User: The target is 7,8-dihydroneopterin aldolase from a Gammaproteobacteria bacterium: MDKIFLKNLEVETVIGIWEWEKRLPQKVVFDLELSTDIKVAADSDSIDDALDYKAVAKRIKAIVADHQFELIETLAETIAQTILNEFDVSWLKLKVSKPFAIRDSENVGLIIERTKQEA
The starting design is a 68-residue minibinder: GLEEIEKQLRQAENFLEDFKAEVEEAKNSAENGGSASKEAILRNMEEDLESLEDYVEYLRQQRRRLLQ

Structure prediction before any mutation:
Amino acid sequence: MDKIFLKNLEVETVIGIWEWEKRLPQKVVFDLELSTDIKVAADSDSIDDALDYKAVAKRIKAIVADHQFELIETLAETIAQTILNEFDVSWLKLKVSKPFAIRDSENVGLIIERTKQEA
Amino acid sequence: GLEEIEKQLRQAENFLEDFKAEVEEAKNSAENGGSASKEAILRNMEEDLESLEDYVEYLRQQRRRLLQ
């Protein structure tokens, strides 16, 4: 399976259940793998035939800007379903990381793997 | 980079000072006319403060790593 990846996409946003988290933006980091078939784009050398990963990144930033999420689970699921529904992507893996407010750790996060559902 | 961490740290430390003042006001209110509701609010704010202090320390650690 061919994949395109977006690594270390950083977005500042409010996220979390704590009162301070609702008021003070934090840096949230996304790592994303997307299924794609590179053969058509490689044969034509045309950007029209390639997955528009720039648009994917832009869409993620828009989702984050348009909503205030408490749970990273909800944020991750919303992103995954949006990308699967709006782009020609049949499978994705998404990692969402936020600062972890306990000493001796750098961050906390989740990894989800999703496949587009067939009718 | 270092500039981004220092910006985040300034924002977080400024917010921490303001939030400490809010907690202190809540403490004064609970002591002077305390109710179960006010004391529950204070406990939640104190937990929030602890979480925020850990976040500020996280940012301080990130800055220290970049300065080494």
What does the site look like?

Reply: The binder's two helices meet a patch around target Trp18, Trp20 and Leu24, using Phe15, Asp48, Ser51 and Tyr55 among others. Helix 2 also reaches the target loop from Pro99 to Glu106. All structures and outcomes here are computed, not measured.

User: Characterise the predicted outcome of Phe15→Tyr + Gln61→Asn in the binder.

Reply: Essentially unchanged binding is predicted. On helix 1, Tyr15 covers target Trp20, Arg23 and Leu24 as phenylalanine does, suggesting either ring fits. Position 61 gives up a marginal touch on target Arg103. The starting design remains the incumbent, the best so far.

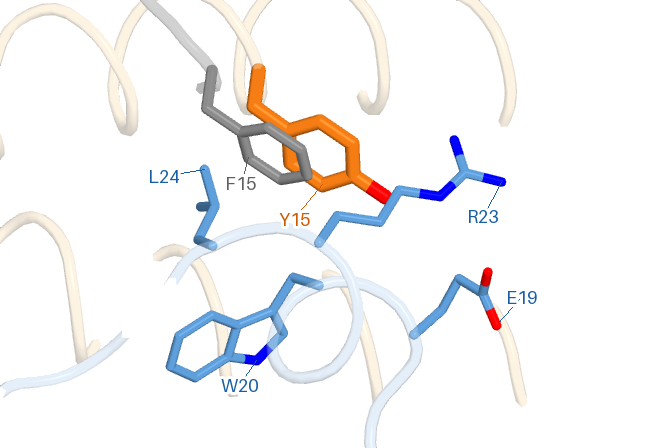
Phe15→Tyr is shown with the old side chain gray, the new one orange, and target Trp20, Arg23 and Leu24 blue. Each close-up shows one of several predicted models, with close polar atoms joined by dashes; the discussion ignores those that don't recur across predictions.

User: Could Gln8→Val + Asp48→Val weaken the interaction?

Reply: Yes, a large loss is predicted, with no reliable placement of the binder. Gln8 only grazes the target, whereas Asp48 on helix 2 hydrogen-bonds to the backbone of target Glu19. Valine's side chain cannot do that, a plausible cause, though neither change is isolated.

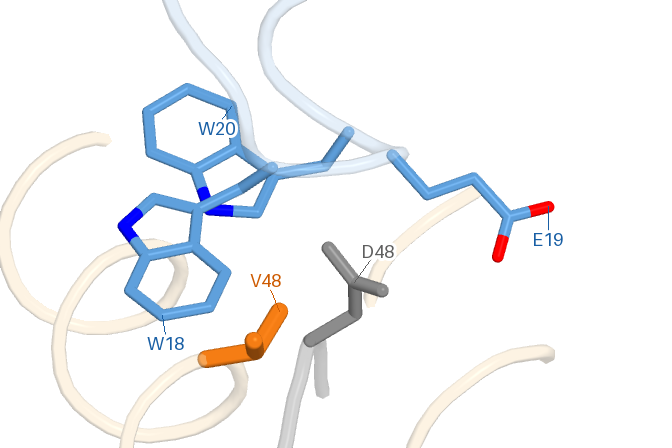
Asp48→Val is shown beside target Trp18, Glu19 and Trp20.

User: What's the likely effect of Asp48→Ser + Arg65→His?

Reply: No real change is expected, so the incumbent stays. Ser48 hydrogen-bonds to the backbone of target Glu19 and Trp20, apparently filling aspartate's role. His65 loses arginine's salt bridge to target Glu106.

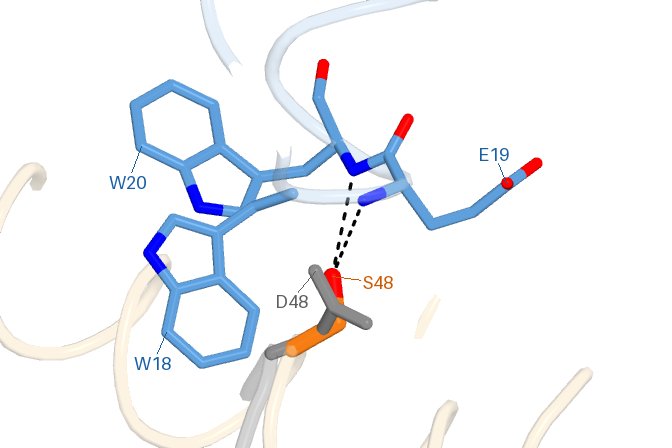
Asp48→Ser is shown beside target Trp18, Glu19 and Trp20.

User: Up, down or flat: how does Gln11→Arg + Glu47→Asp affect binding?

Reply: Up, by prediction, making this the incumbent. Gln11 merely brushes target Leu24, while Arg11 lies against target Leu24 and Pro25 and forms a salt bridge with Glu12. Position 47 rests on target Trp18 either way. Arginine's reach and charge may explain the gain, but the changes come together.

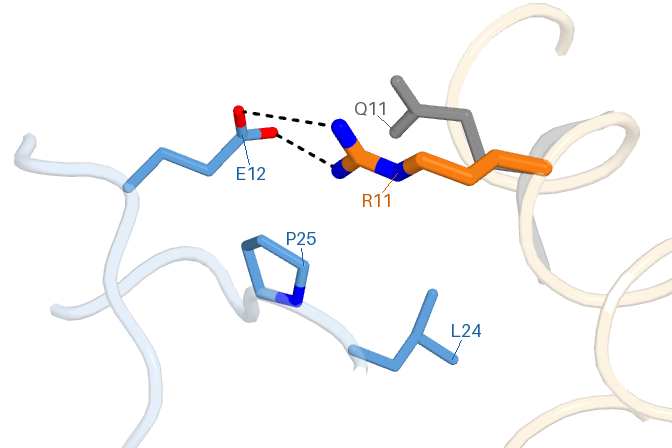
Gln11→Arg is shown with target Glu12, Leu24 and Pro25.

User: Is Asn28→Gln + Asp48→Ser expected to increase affinity?

Reply: No; little change is expected, and neither is kept. Position 28 makes no lasting contact in either form. Serine retains aspartate's hydrogen bond to the backbone of target Glu19, though here not the one to Trp20.

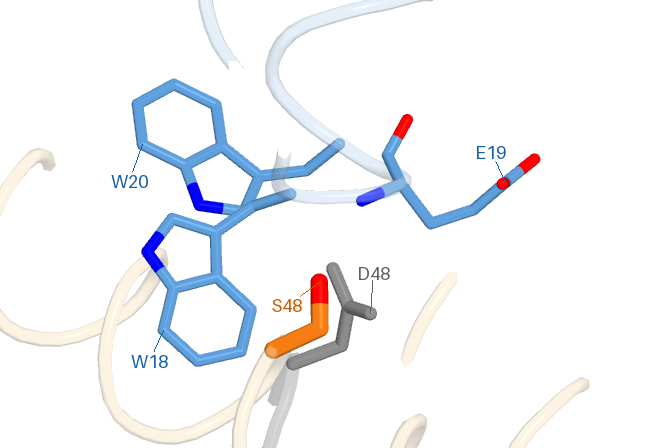
Asp48→Ser is shown with target Trp18, Glu19 and Trp20.

User: How does Asp54→Leu affect the thermodynamic favourability of binding?

Reply: It is computed to be about the same, so Asp54 stays. Both side chains sit against target Ala101, suggesting that this contact is indifferent to charge.

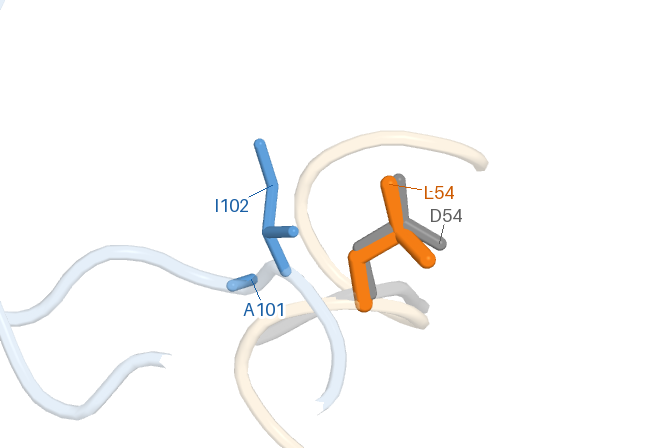
Asp54→Leu is shown near target Ala101 and Ile102.

User: Characterise the outcome of Asp54→Ser + Tyr55→Lys.

Reply: Predicted binding is severely impaired, and no dependable complex emerges. In the incumbent, Asp54 touches target Ala101, while Tyr55 nestles among target Trp20, Leu24, Gln26 and Pro99. Replacing that broad ring with a flexible, charged chain probably disrupts packing, although Ser54 may contribute.

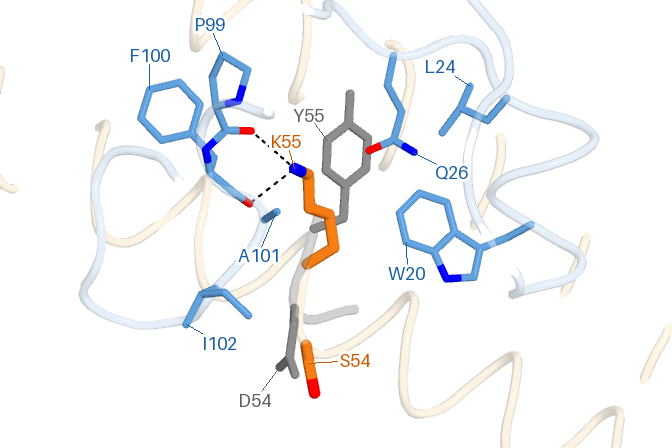
Asp54→Ser + Tyr55→Lys is shown with target Trp20, Leu24, Gln26, Pro99 and Ala101.

User: Could Arg11→Leu + Asp47→Glu weaken the interaction?

Reply: Yes, it is predicted to. Leu11 loses the salt bridge to target Glu12 and only skims Leu24, while Glu47 still meets target Trp18. That fits a need for positive charge at 11, but position 47 reverts too, so the cause remains uncertain.

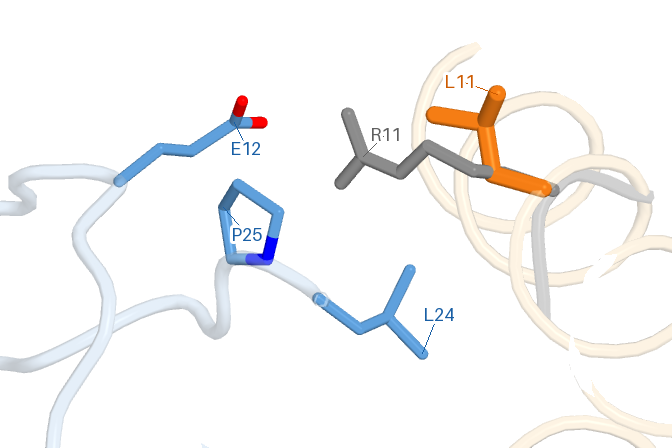
Arg11→Leu is shown with target Glu12, Leu24 and Pro25.

User: What's the likely effect of Tyr58→Glu?

Reply: A gain is predicted, and the change is carried forward. Tyr58 on helix 2 leans on target Pro99. Glu58 instead meets target Phe100, Ile102 and Arg103, forming a salt bridge with Arg103 and a hydrogen bond to Asp104's backbone. These presumably outweigh repulsion from that aspartate. Binder Ile5 and Tyr55 also gain contact with target Phe100.

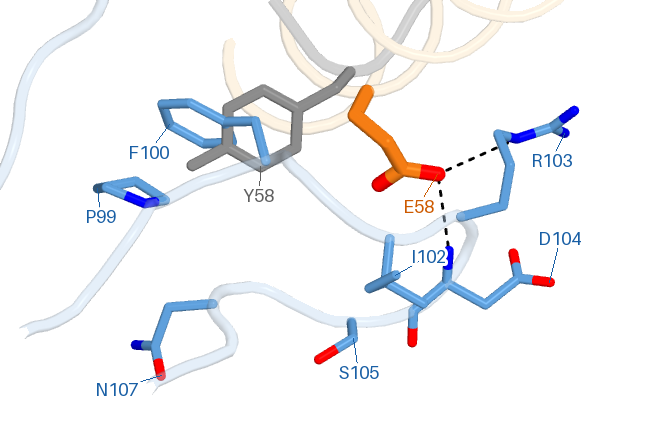
Tyr58→Glu is shown beside target Pro99, Phe100, Ile102, Arg103 and Asp104.

User: Up, down or flat for Asp48→Ser + Gln62→Arg?

Reply: Predicted binding goes up, and both changes join the incumbent. Ser48 preserves the hydrogen bonds to the backbone of target Glu19 and Trp20. Arg62 keeps glutamine's contact with target Phe100 and adds hydrogen bonds to the backbone of Pro99, Ser105 and Glu106. Arginine's several donors suit a loop's exposed carbonyls, and earlier Ser48 variants are neutral, which points toward Arg62 without isolating it.

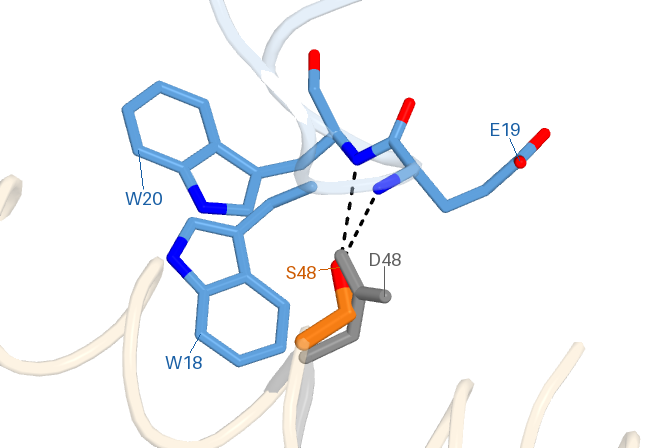
Asp48→Ser is shown against target Trp18, Glu19 and Trp20.

User: Is Phe15→Val + Tyr55→Gly expected to increase affinity?

Reply: No; a large decrease is expected, with no trustworthy bound arrangement. Phe15 covers target Trp20, Arg23 and Leu24, and Tyr55 covers target Trp20, Gln26 and Phe100. Removing both rings probably hollows out the interface around that tryptophan.

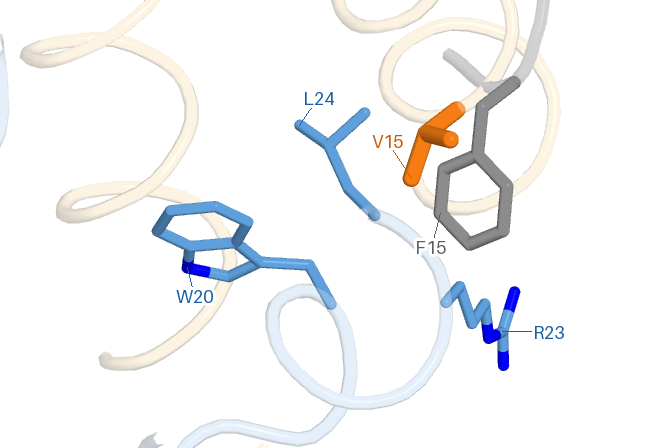
Phe15→Val is shown with target Trp20, Arg23 and Leu24.

User: How does Leu52→Val + Arg62→Tyr affect the favourability of binding?

Reply: It goes down in the prediction. Val52 still touches target Trp20, and Tyr62 still touches target Phe100, but arginine's hydrogen bonds to the loop backbone disappear. Their loss is a plausible cause, though the smaller valine may also pack less well.

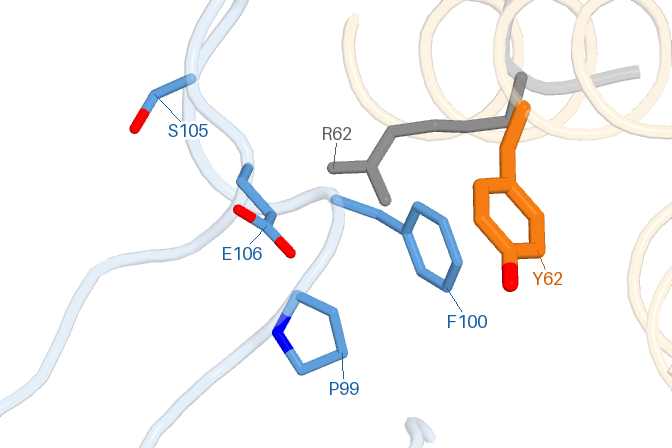
Arg62→Tyr is shown with target Pro99, Phe100, Ser105 and Glu106.

User: Characterise the outcome of Gln8→Phe + Ile41→Arg.

Reply: Improved binding is predicted, and this variant becomes the incumbent. On helix 1, Gln8's hydrogen bond to target Glu12 gives way to a ring lodged among target Glu12, Gln26, Lys27 and Phe100. Binder Glu4 also gains a salt bridge to target Lys27. Position 41 makes no stable contact either way, so the added packing is the likelier, though unproven, explanation.

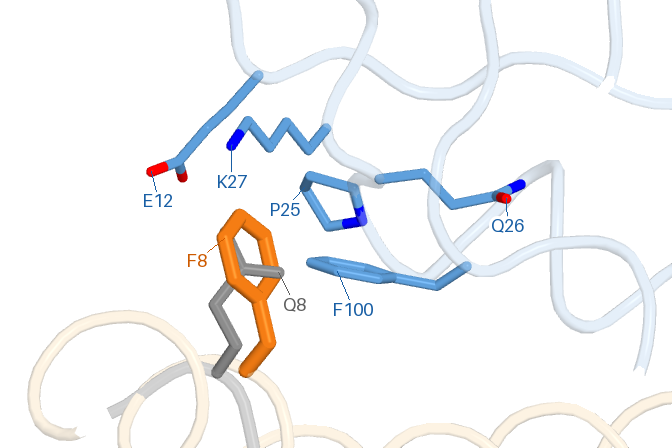
Gln8→Phe is shown among target Glu12, Gln26, Lys27 and Phe100.

User: Could Gly33→Ser + Glu58→Thr weaken the interaction?

Reply: Unlikely; modelled binding stays similar, and the incumbent stands. Position 33, in the binder's loop, has no steady partner. Thr58 keeps contact with target Phe100 but loses glutamate's bonds to Arg103 and Asp104. Binder Asp54 takes over the salt bridge to target Arg103, perhaps compensating.

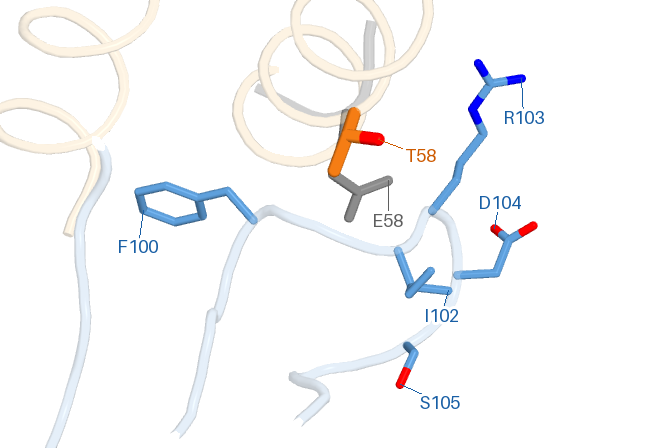
Glu58→Thr is shown near target Phe100, Arg103 and Asp104.

User: What's the likely effect of Ser48→Ile?

Reply: A large loss is predicted. Ile48 still touches target Trp18, but the hydrogen bonds to the backbone of Glu19 and Trp20 vanish, as does binder Glu22's salt bridge to target Arg23. This lone change suggests that position 48 needs a small hydrogen-bonding side chain, consistent with the aspartate, serine and valine variants.

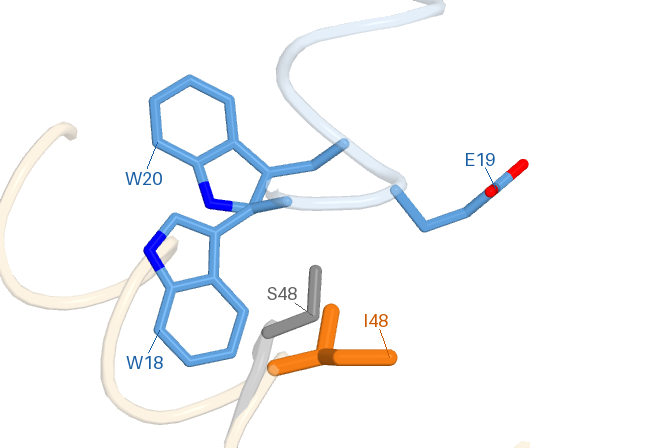
Ser48→Ile is shown beside target Trp18, Glu19 and Trp20.

User: Up, down or flat for Ile5→Tyr + Arg11→Ile?

Reply: Down, as modelled. Position 5 rests on target Phe100 in both forms, while Ile11 forfeits the salt bridge to target Glu12 and scarcely reaches Leu24. This echoes the Leu11 variant, though a second change again clouds the cause.

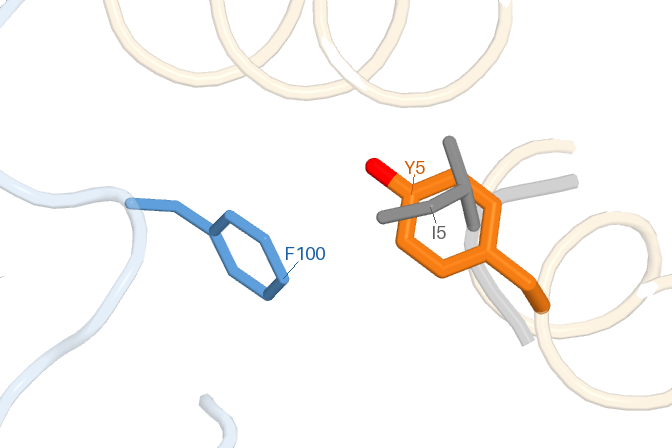
Ile5→Tyr is shown beside target Phe100.

User: Is Asn44→Glu + Glu58→Thr expected to increase affinity?

Reply: No; it is expected to stay about level, and neither change is kept. Position 44 loses a faint touch on target Trp18. Thr58 lies against target Phe100 and Arg103 without glutamate's polar bonds. New salt bridges, from binder Asp54 to target Arg103 and binder Arg65 to target Asp104, may offset that.

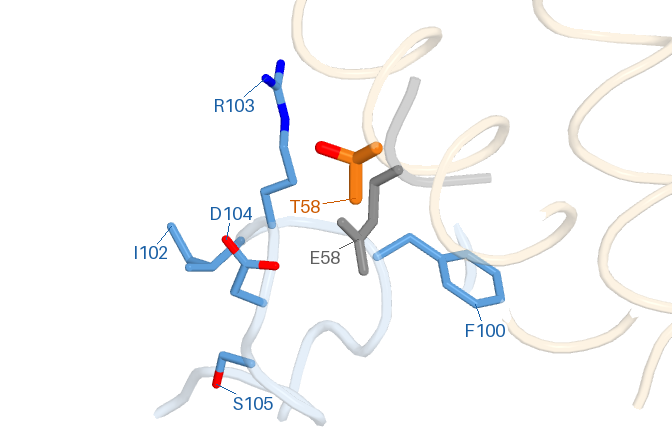
Glu58→Thr is shown with target Phe100, Arg103 and Asp104.

User: Which design is best overall?

Reply: The incumbent, predicted to bind far better than the start, with a confidently modelled interface. It carries Gln8→Phe + Gln11→Arg + Ile41→Arg + Glu47→Asp + Asp48→Ser + Tyr58→Glu + Gln62→Arg.
Its sequence is: GLEEIEKFLRRAENFLEDFKAEVEEAKNSAENGGSASKEARLRNMEDSLESLEDYVEELRQRRRRLLQ

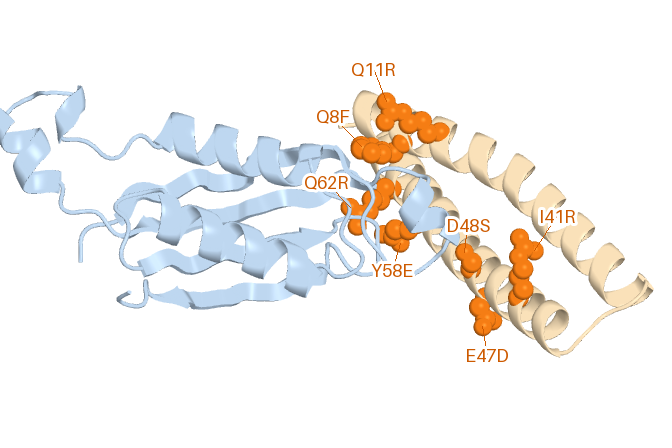
The whole complex is shown with the target pale blue, the binder pale orange, and side chains that differ from the start as orange spheres.

User: What does this target want from a binder?

Reply: The predictions favor aromatic rings at binder positions 15 and 55 around target Trp20, and serine or aspartate at 48 to hydrogen-bond with the nearby target backbone. On helix 1, they favor Phe8 against target Lys27 and Phe100, and Arg11 opposite target Glu12. On helix 2, they favor Arg62 for the target loop's backbone, and Glu58 near target Arg103, with threonine tolerated where binder Asp54 supplies the salt bridge.

The evidence is most direct at 48 and 58; the other preferences rest on paired changes. The predictions argue against branched hydrophobic residues at 48, stripping the rings from 15 and 55, and trading Arg11 for an aliphatic residue or Arg62 for tyrosine.